# Designing an antibody Fv against a bacterial histidine kinase

The target comes from a gammaproteobacterial histidine kinase: MSDVSAQELRENLDHFDSNGDGRIELTEFIALLEGLDALEAGEDPKVGFHAIDSDGSGVVEFDEFVAWFQDR

The starting antibody Fv is: VH: QVQLVESGGGLVKPGGSLRLSCAASGFTFSNSGMNWVRQAPGKGLEWVGRIRSKANGGTTDHAAPVKGRFAISRDDSENTLYLQMNSLKTEDTAVYYCTTNYLSNYSGSIQLVNVWGQGTMVTVSS VL: DIQMTQSPSSLSASVGDRVTITCRAGQSVYKFLNWYQQKPGKAPKLLIYAASRLQSGVPSRFSGSGSGTDFTLTISSLQREDFATYYCQQFYVGRSFGGGTKVEIK

Predicted complex (target, then binder):
Amino acid sequence: MSDVSAQELRENLDHFDSNGDGRIELTEFIALLEGLDALEAGEDPKVGFHAIDSDGSGVVEFDEFVAWFQDR
Amino acid sequence: QVQLVESGGGLVKPGGSLRLSCAASGFTFSNSGMNWVRQAPGKGLEWVGRIRSKANGGTTDHAAPVKGRFAISRDDSENTLYLQMNSLKTEDTAVYYCTTNYLSNYSGSIQLVNVWGQGTMVTVSS
Amino acid sequence: DIQMTQSPSSLSASVGDRVTITCRAGQSVYKFLNWYQQKPGKAPKLLIYAASRLQSGVPSRFSGSGSGTDFTLTISSLQREDFATYYCQQFYVGRSFGGGTKVEIK
Repeated sequence: MSDVSAQELRENLDHFDSNGDGRIELTEFIALLEGLDALEAGEDPKVGFHAIDSDGSGVVEFDEFVAWFQDR
Repeated sequence: QVQLVESGGGLVKPGGSLRLSCAASGFTFSNSGMNWVRQAPGKGLEWVGRIRSKANGGTTDHAAPVKGRFAISRDDSENTLYLQMNSLKTEDTAVYYCTTNYLSNYSGSIQLVNVWGQGTMVTVSS
Repeated sequence: DIQMTQSPSSLSASVGDRVTITCRAGQSVYKFLNWYQQKPGKAPKLLIYAASRLQSGVPSRFSGSGSGTDFTLTISSLQREDFATYYCQQFYVGRSFGGGTKVEIK
């Protein structure tokens, strides 16, 4: 279970899409990173969140999160 | 099913050493960051330290009061977390818990799950 | 280590009361804050994750709010099983806990 494909990541994280529109709000973003053991101590979560939030909407598209997570 | 079990607690004199173990089952231990938390009798919870998964560097962090005296390690082949405690002081007397957060697939849904062990008692007394 | 200050340190309440517990961080922890419940002789139980996310199996009478330095746990109608000690925990830098709030029967 060391490598996760984009499809596997999406399937494993579907329940964090609380309204079914493929969008992740900040608290869901934090929970996903904690559960993946990917939180970096002392980093402002808004910096990573805004780097992904390409349209400035205040939520992150699930596809944007997946792309970002796979490139880190 | 999902379980964390601490062991290795006991009575030790100041200046002594003790190694605690935390046996994990029911989840993918090697993918999880692991934490130690302690609670002195009649007192509140105090975070001791954590170790990250190997995939995320396997690095450790410790709370200031134990830094340099305590060391956290893990053995992923044995699904076991360790806390090596050196130069023990009376103020280290506490119940020691291991705890983690992980993602679980529950009925086709992924959920964040928080798990604690039952704790093991360490008494540091002359 | 980020200092976490809980208020009050204890309170007495009756079944049916609305209970509010506060937690103040010594610096911004954004939404990196959890709330735990602990009963005597038991391990803590996570109630609220990331300031406001209710954990599975936790009754909806529990809610969390806040961000930055000031956070609140609310129990909308206290039940007998809610008499316990409650802790906040930040997980921004380290994972330090507040001092706890003991909720006792009046």

Every structure and effect on binding described here comes from prediction, not from a laboratory test.

## The central CDR loops

What is the verdict on H:N31D + H:I110R + L:F91L: help, hindrance or neither? A hindrance, the prediction says. (H: and L: mark the binder's heavy and light chains, each numbered sequentially, and target residues have no prefix.) In the parent, the best design so far, H:N31 grazes D37, H:I110 rests against N12, L13 and F16, and L:F91 covers I30 and L39. The mutant has no reliable docked structure. Putting a charge on a greasy patch is one plausible cause.

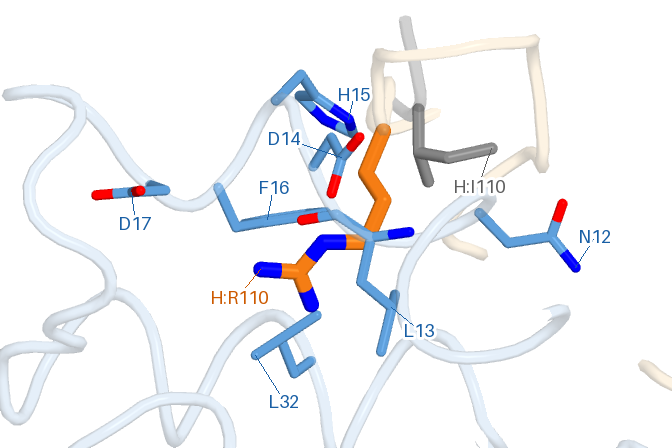
H:I110R overlaid on the parent's pose near N12, L13 and F16, with the old side chain gray, the new one orange and target residues blue. These views use one predicted model apiece and draw its polar contacts as dashes; the text counts only contacts that most of the models share.

Does H:L103D + H:Q111R + L:F32V strengthen the hold on the target? No, predicted binding gets weaker. H:Q111 has no lasting contact to lose, but H:L103 lies against F16, G35 and L36, and L:F32 against I30, L39 and P45. The mutant's placement is uncertain, though both a buried aspartate and a shorter valine could spoil this packing.

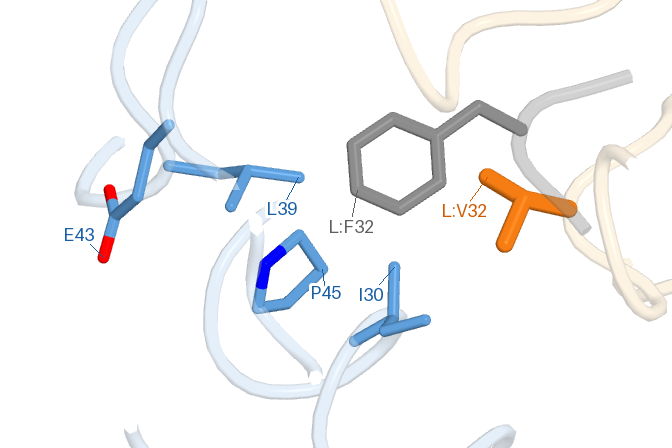
L:F32V beside I30, L39 and P45.

Does H:G58Y make the association less stable? No, it is predicted to become more stable, and this mutant becomes the parent. Neither residue at this CDR-H2 position touches the target consistently, so contacts do not explain the gain.

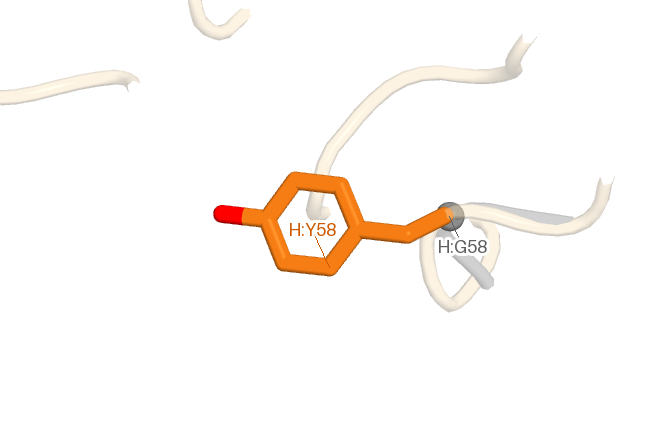
H:G58Y, with the old binder overlaid on the new pose and no target residue close enough to draw.

Does H:L112G + L:F32I + L:Y92L weaken or strengthen the grip? It weakens the predicted grip greatly, leaving no dependable pose. The parent's H:L112 leans on A31 and E34, while L:Y92 hydrogen-bonds to the G42 backbone and lies along G42 and E43. With L:F32 also replaced, the mutant may simply give up too much contact surface.

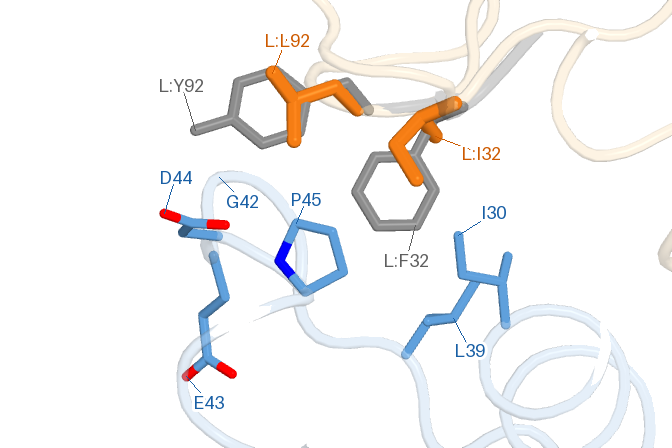
L:F32I and L:Y92L overlaid on the parent's pose near I30, L39, G42 and P45.

## The heavy chain around F16 and D37

Is H:N105Y a help, a hindrance or neither? A large hindrance, by prediction. This CDR-H3 asparagine hydrogen-bonds to the backbone of H15 and nestles against H15 and F16. With tyrosine, the complex cannot be placed reliably, perhaps because the ring is too bulky here.

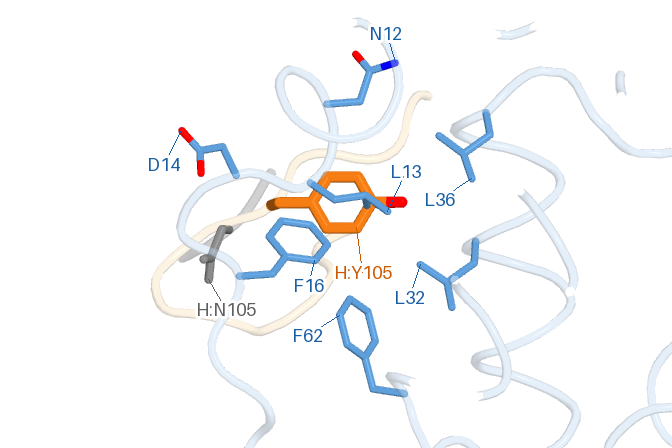
H:N105Y overlaid on the parent's pose near N12, L13 and F16.

Does H:S32I + H:R52V + L:F91Y strengthen binding? No, predicted binding gets much weaker. H:S32 only brushes D37, but H:R52 forms salt bridges with D37 and E40 and hydrogen-bonds to the D37 and L39 backbone. Valine can do neither, and L:F91Y brings a hydroxyl toward I30 and L39. No clear pose emerges, and the blame cannot be divided.

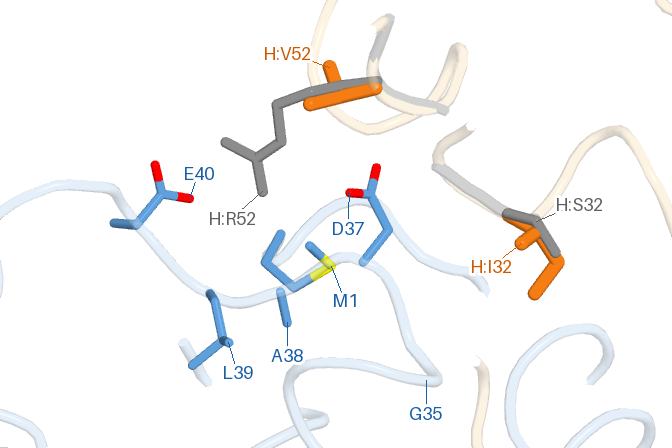
H:R52V and H:S32I overlaid on the parent's pose near D37, L39 and E40.

Does H:S53E + H:L103V + H:G108A destabilize the association? Yes, the modelled complex is far less stable and has no settled arrangement. H:S53 hydrogen-bonds to D37, which would probably repel a glutamate. Valine has less reach than H:L103 toward F16, L32, G35 and L36, and alanine may crowd the spot where H:G108 skims D17, S18 and N19.

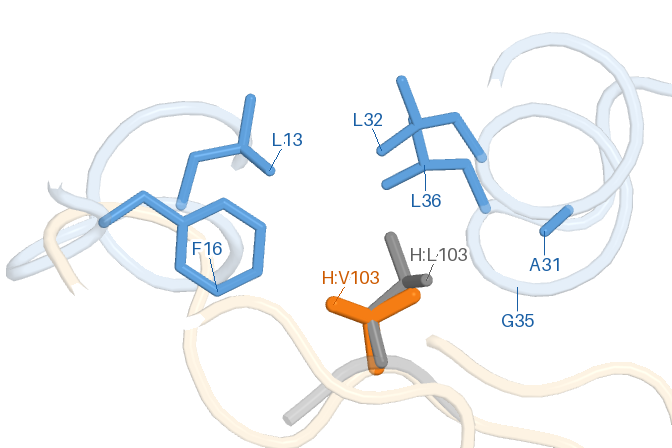
H:L103V overlaid on the parent's pose near F16, L32, G35 and L36.

Is the grip weaker or stronger with H:N105D? Much weaker in the prediction, again without a trustworthy pose. Aspartate matches asparagine in size but cannot donate its side-chain hydrogen bond, and it adds negative charge against an acidic target. This spot beside H15 and F16 seems to dislike that charge as well as bulk.

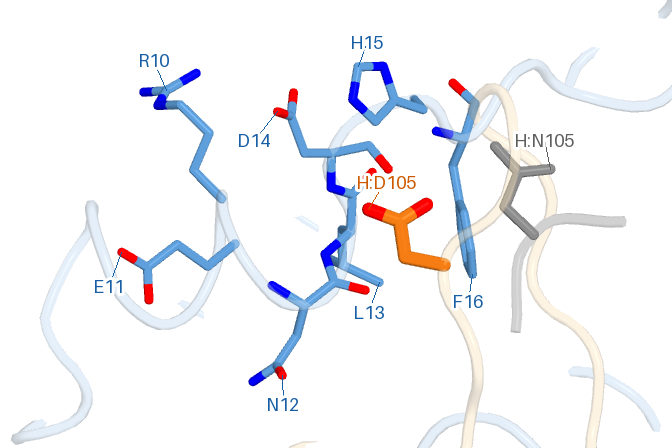
H:N105D overlaid on the parent's pose near D14, H15 and F16.

Does H:S32A help, hinder or do neither? Neither, really: predicted binding is about the same, and the parent stays. The serine's faint touch on D37 disappears, as does the packing of H:N105 on F16, suggesting that neither contributes much.

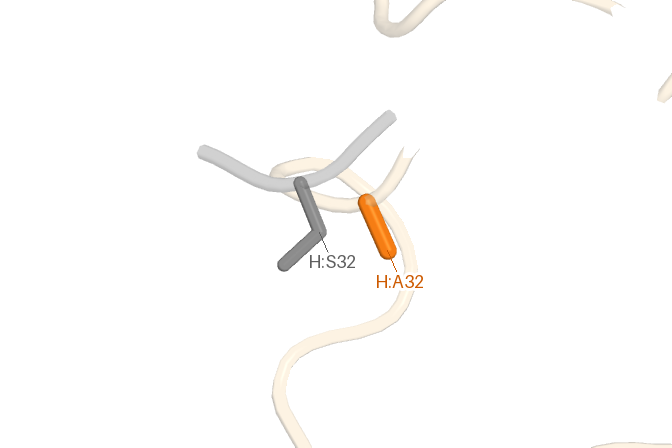
H:S32A, with no target residue close enough to draw.

## The light-chain face and neighboring heavy-chain loops

Does H:R52P + L:Y30D + L:F32L tighten the hold? Yes, predicted binding strengthens, and all these mutations carry forward. Proline gives up the arginine's bonds, but H:R50 picks up a salt bridge to D37, which may compensate. L:D30 trades packing on D44 and P45 for a salt bridge to K46, despite sitting near the like-charged D44. L:L32 keeps I30 and P45 but loses L39. Which change drives the gain is unclear.

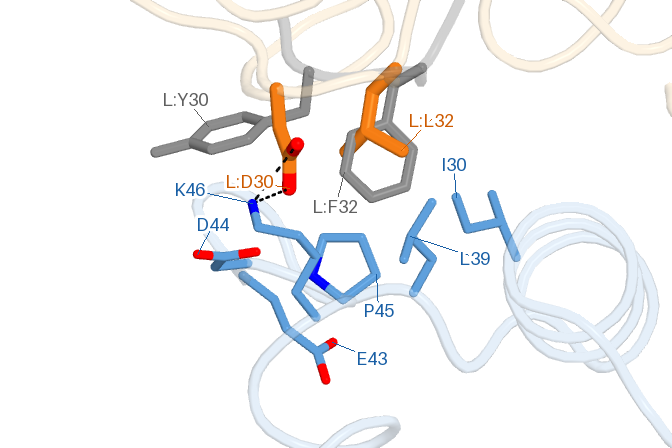
L:F32L and L:Y30D beside I30, D44, P45 and K46.

Does H:G33R + L:Y49K + L:R53Y make the association less stable? Yes, far less stable in the prediction, with no convincing docking. H:G33 sits at the edge of D37, where arginine may not fit. The framework residue L:Y49 covers I30, A31 and E34, and L:R53 pairs with E25 and hydrogen-bonds to T27. Swapping their ring and charge plausibly mismatches both surfaces.

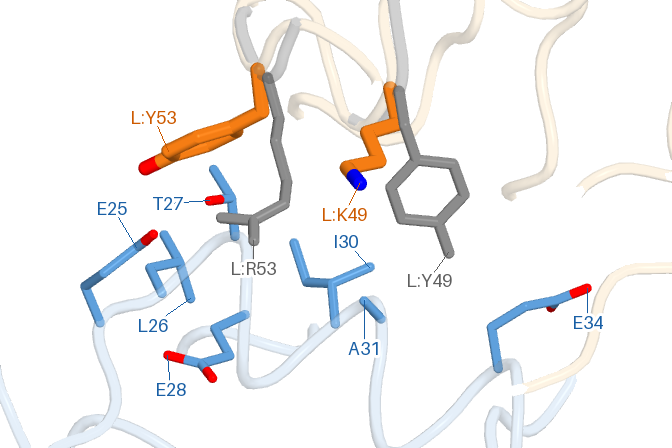
L:R53Y and L:Y49K overlaid on the parent's pose near E25, T27, I30, A31 and E34.

Does H:L103G + L:F91W + L:Y92Q loosen or tighten the grip? It loosens the predicted grip sharply, and the pose becomes uncertain. Glycine removes the side chain covering F16, L32 and L36, tryptophan may overfill the space at I30 and L39, and glutamine takes away the ring beside G42.

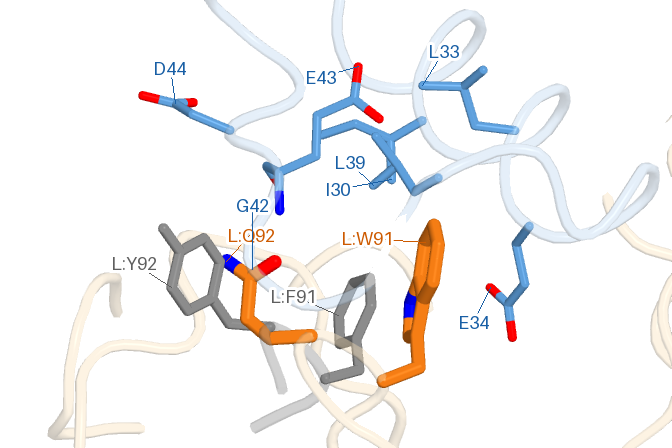
L:F91W and L:Y92Q beside I30, L39 and G42.

What about H:P52R + L:D30Y + L:K31L: help, hindrance or neither? A predicted help, giving a new parent. The restored H:R52 bridges to D37 and E40 again as H:R50 lets go, and the restored L:Y30 lies against D44. Where L:K31 touches L26, leucine reaches I30 as well, a sensible match for nonpolar neighbors. With these reversions, the mutant differs from the earlier H:G58Y design only by L:K31L + L:F32L, so that pair is favorable together.

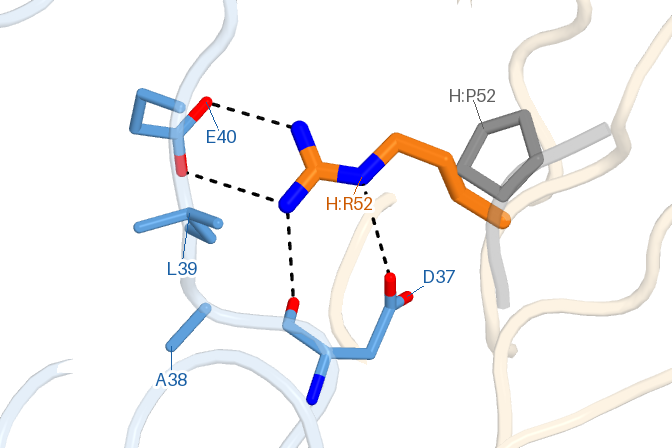
H:P52R beside D37, L39 and E40.

Does H:N101A + H:N105P + H:S109T strengthen binding? No, predicted binding stays roughly level, and the parent is kept. The hydrogen bond from H:N101 to E34 goes, along with H:N105 packing on F16 and the H:S109 backbone bond to D17. New contacts may offset this: the H:S104 backbone bonds to H15, and L:L32 reaches L39. In this company, compact, neutral proline is tolerated at H:105.

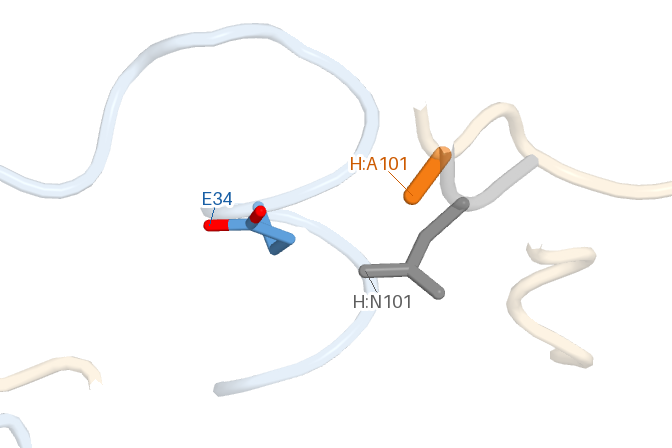
H:N101A beside E34.

Does L:L31G + L:L32F + L:R53N make the association less stable? Yes, it is predicted to be much less stable. Phenylalanine regains L39, but glycine abandons L26 and I30. Asparagine loses the arginine's salt bridges to E25 and E28 and only grazes T27. Those losses probably outweigh the added contact.

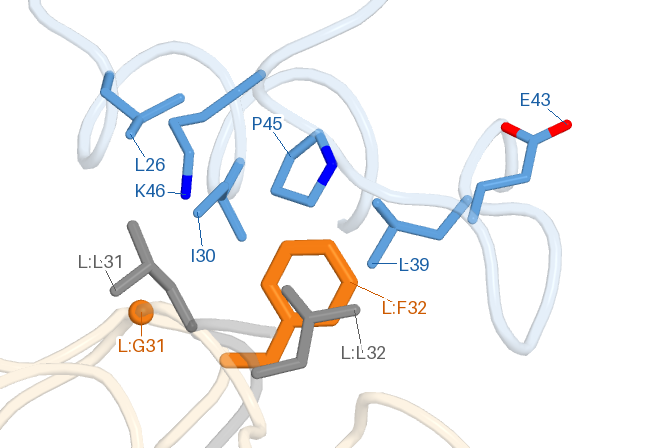
L:L32F and L:L31G beside L26, I30, L39 and P45.

## The whole interface

The best design carries H:G58Y + L:K31L + L:F32L: VH: QVQLVESGGGLVKPGGSLRLSCAASGFTFSNSGMNWVRQAPGKGLEWVGRIRSKANGYTTDHAAPVKGRFAISRDDSENTLYLQMNSLKTEDTAVYYCTTNYLSNYSGSIQLVNVWGQGTMVTVSS VL: DIQMTQSPSSLSASVGDRVTITCRAGQSVYLLLNWYQQKPGKAPKLLIYAASRLQSGVPSRFSGSGSGTDFTLTISSLQREDFATYYCQQFYVGRSFGGGTKVEIK

Its predicted binding is far better than that of the starting Fv, though its modelled interface is only moderately certain.

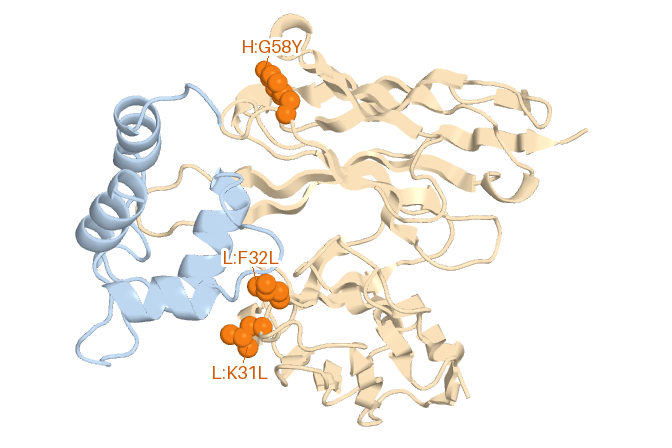
The final complex, with the target pale blue, the binder pale orange and side chains that differ from the start as orange spheres.

The predictions favor nonpolar cover over the target's greasy patches. H:L103 and H:I110 sit on F16 and L32, while L:L31, L:L32, L:Y49 and L:F91 surround I30, with L:Y92 alongside at G42. Around these, the target's acids suit positive or hydrogen-bonding partners: L:R53 at E25 and E28, L:R95 at E34, H:S53 at D37, and an arginine reaching D37 from H:52 or H:50. Tyrosine is preferred to glycine at H:58, for reasons the contacts do not reveal.

The clearest things to avoid are tyrosine and aspartate at H:105, each predicted to be very costly alone. The predictions also disfavor mutants that shrink or charge H:L103, charge H:I110 or remove L:R53, although those changes only ever appear alongside others.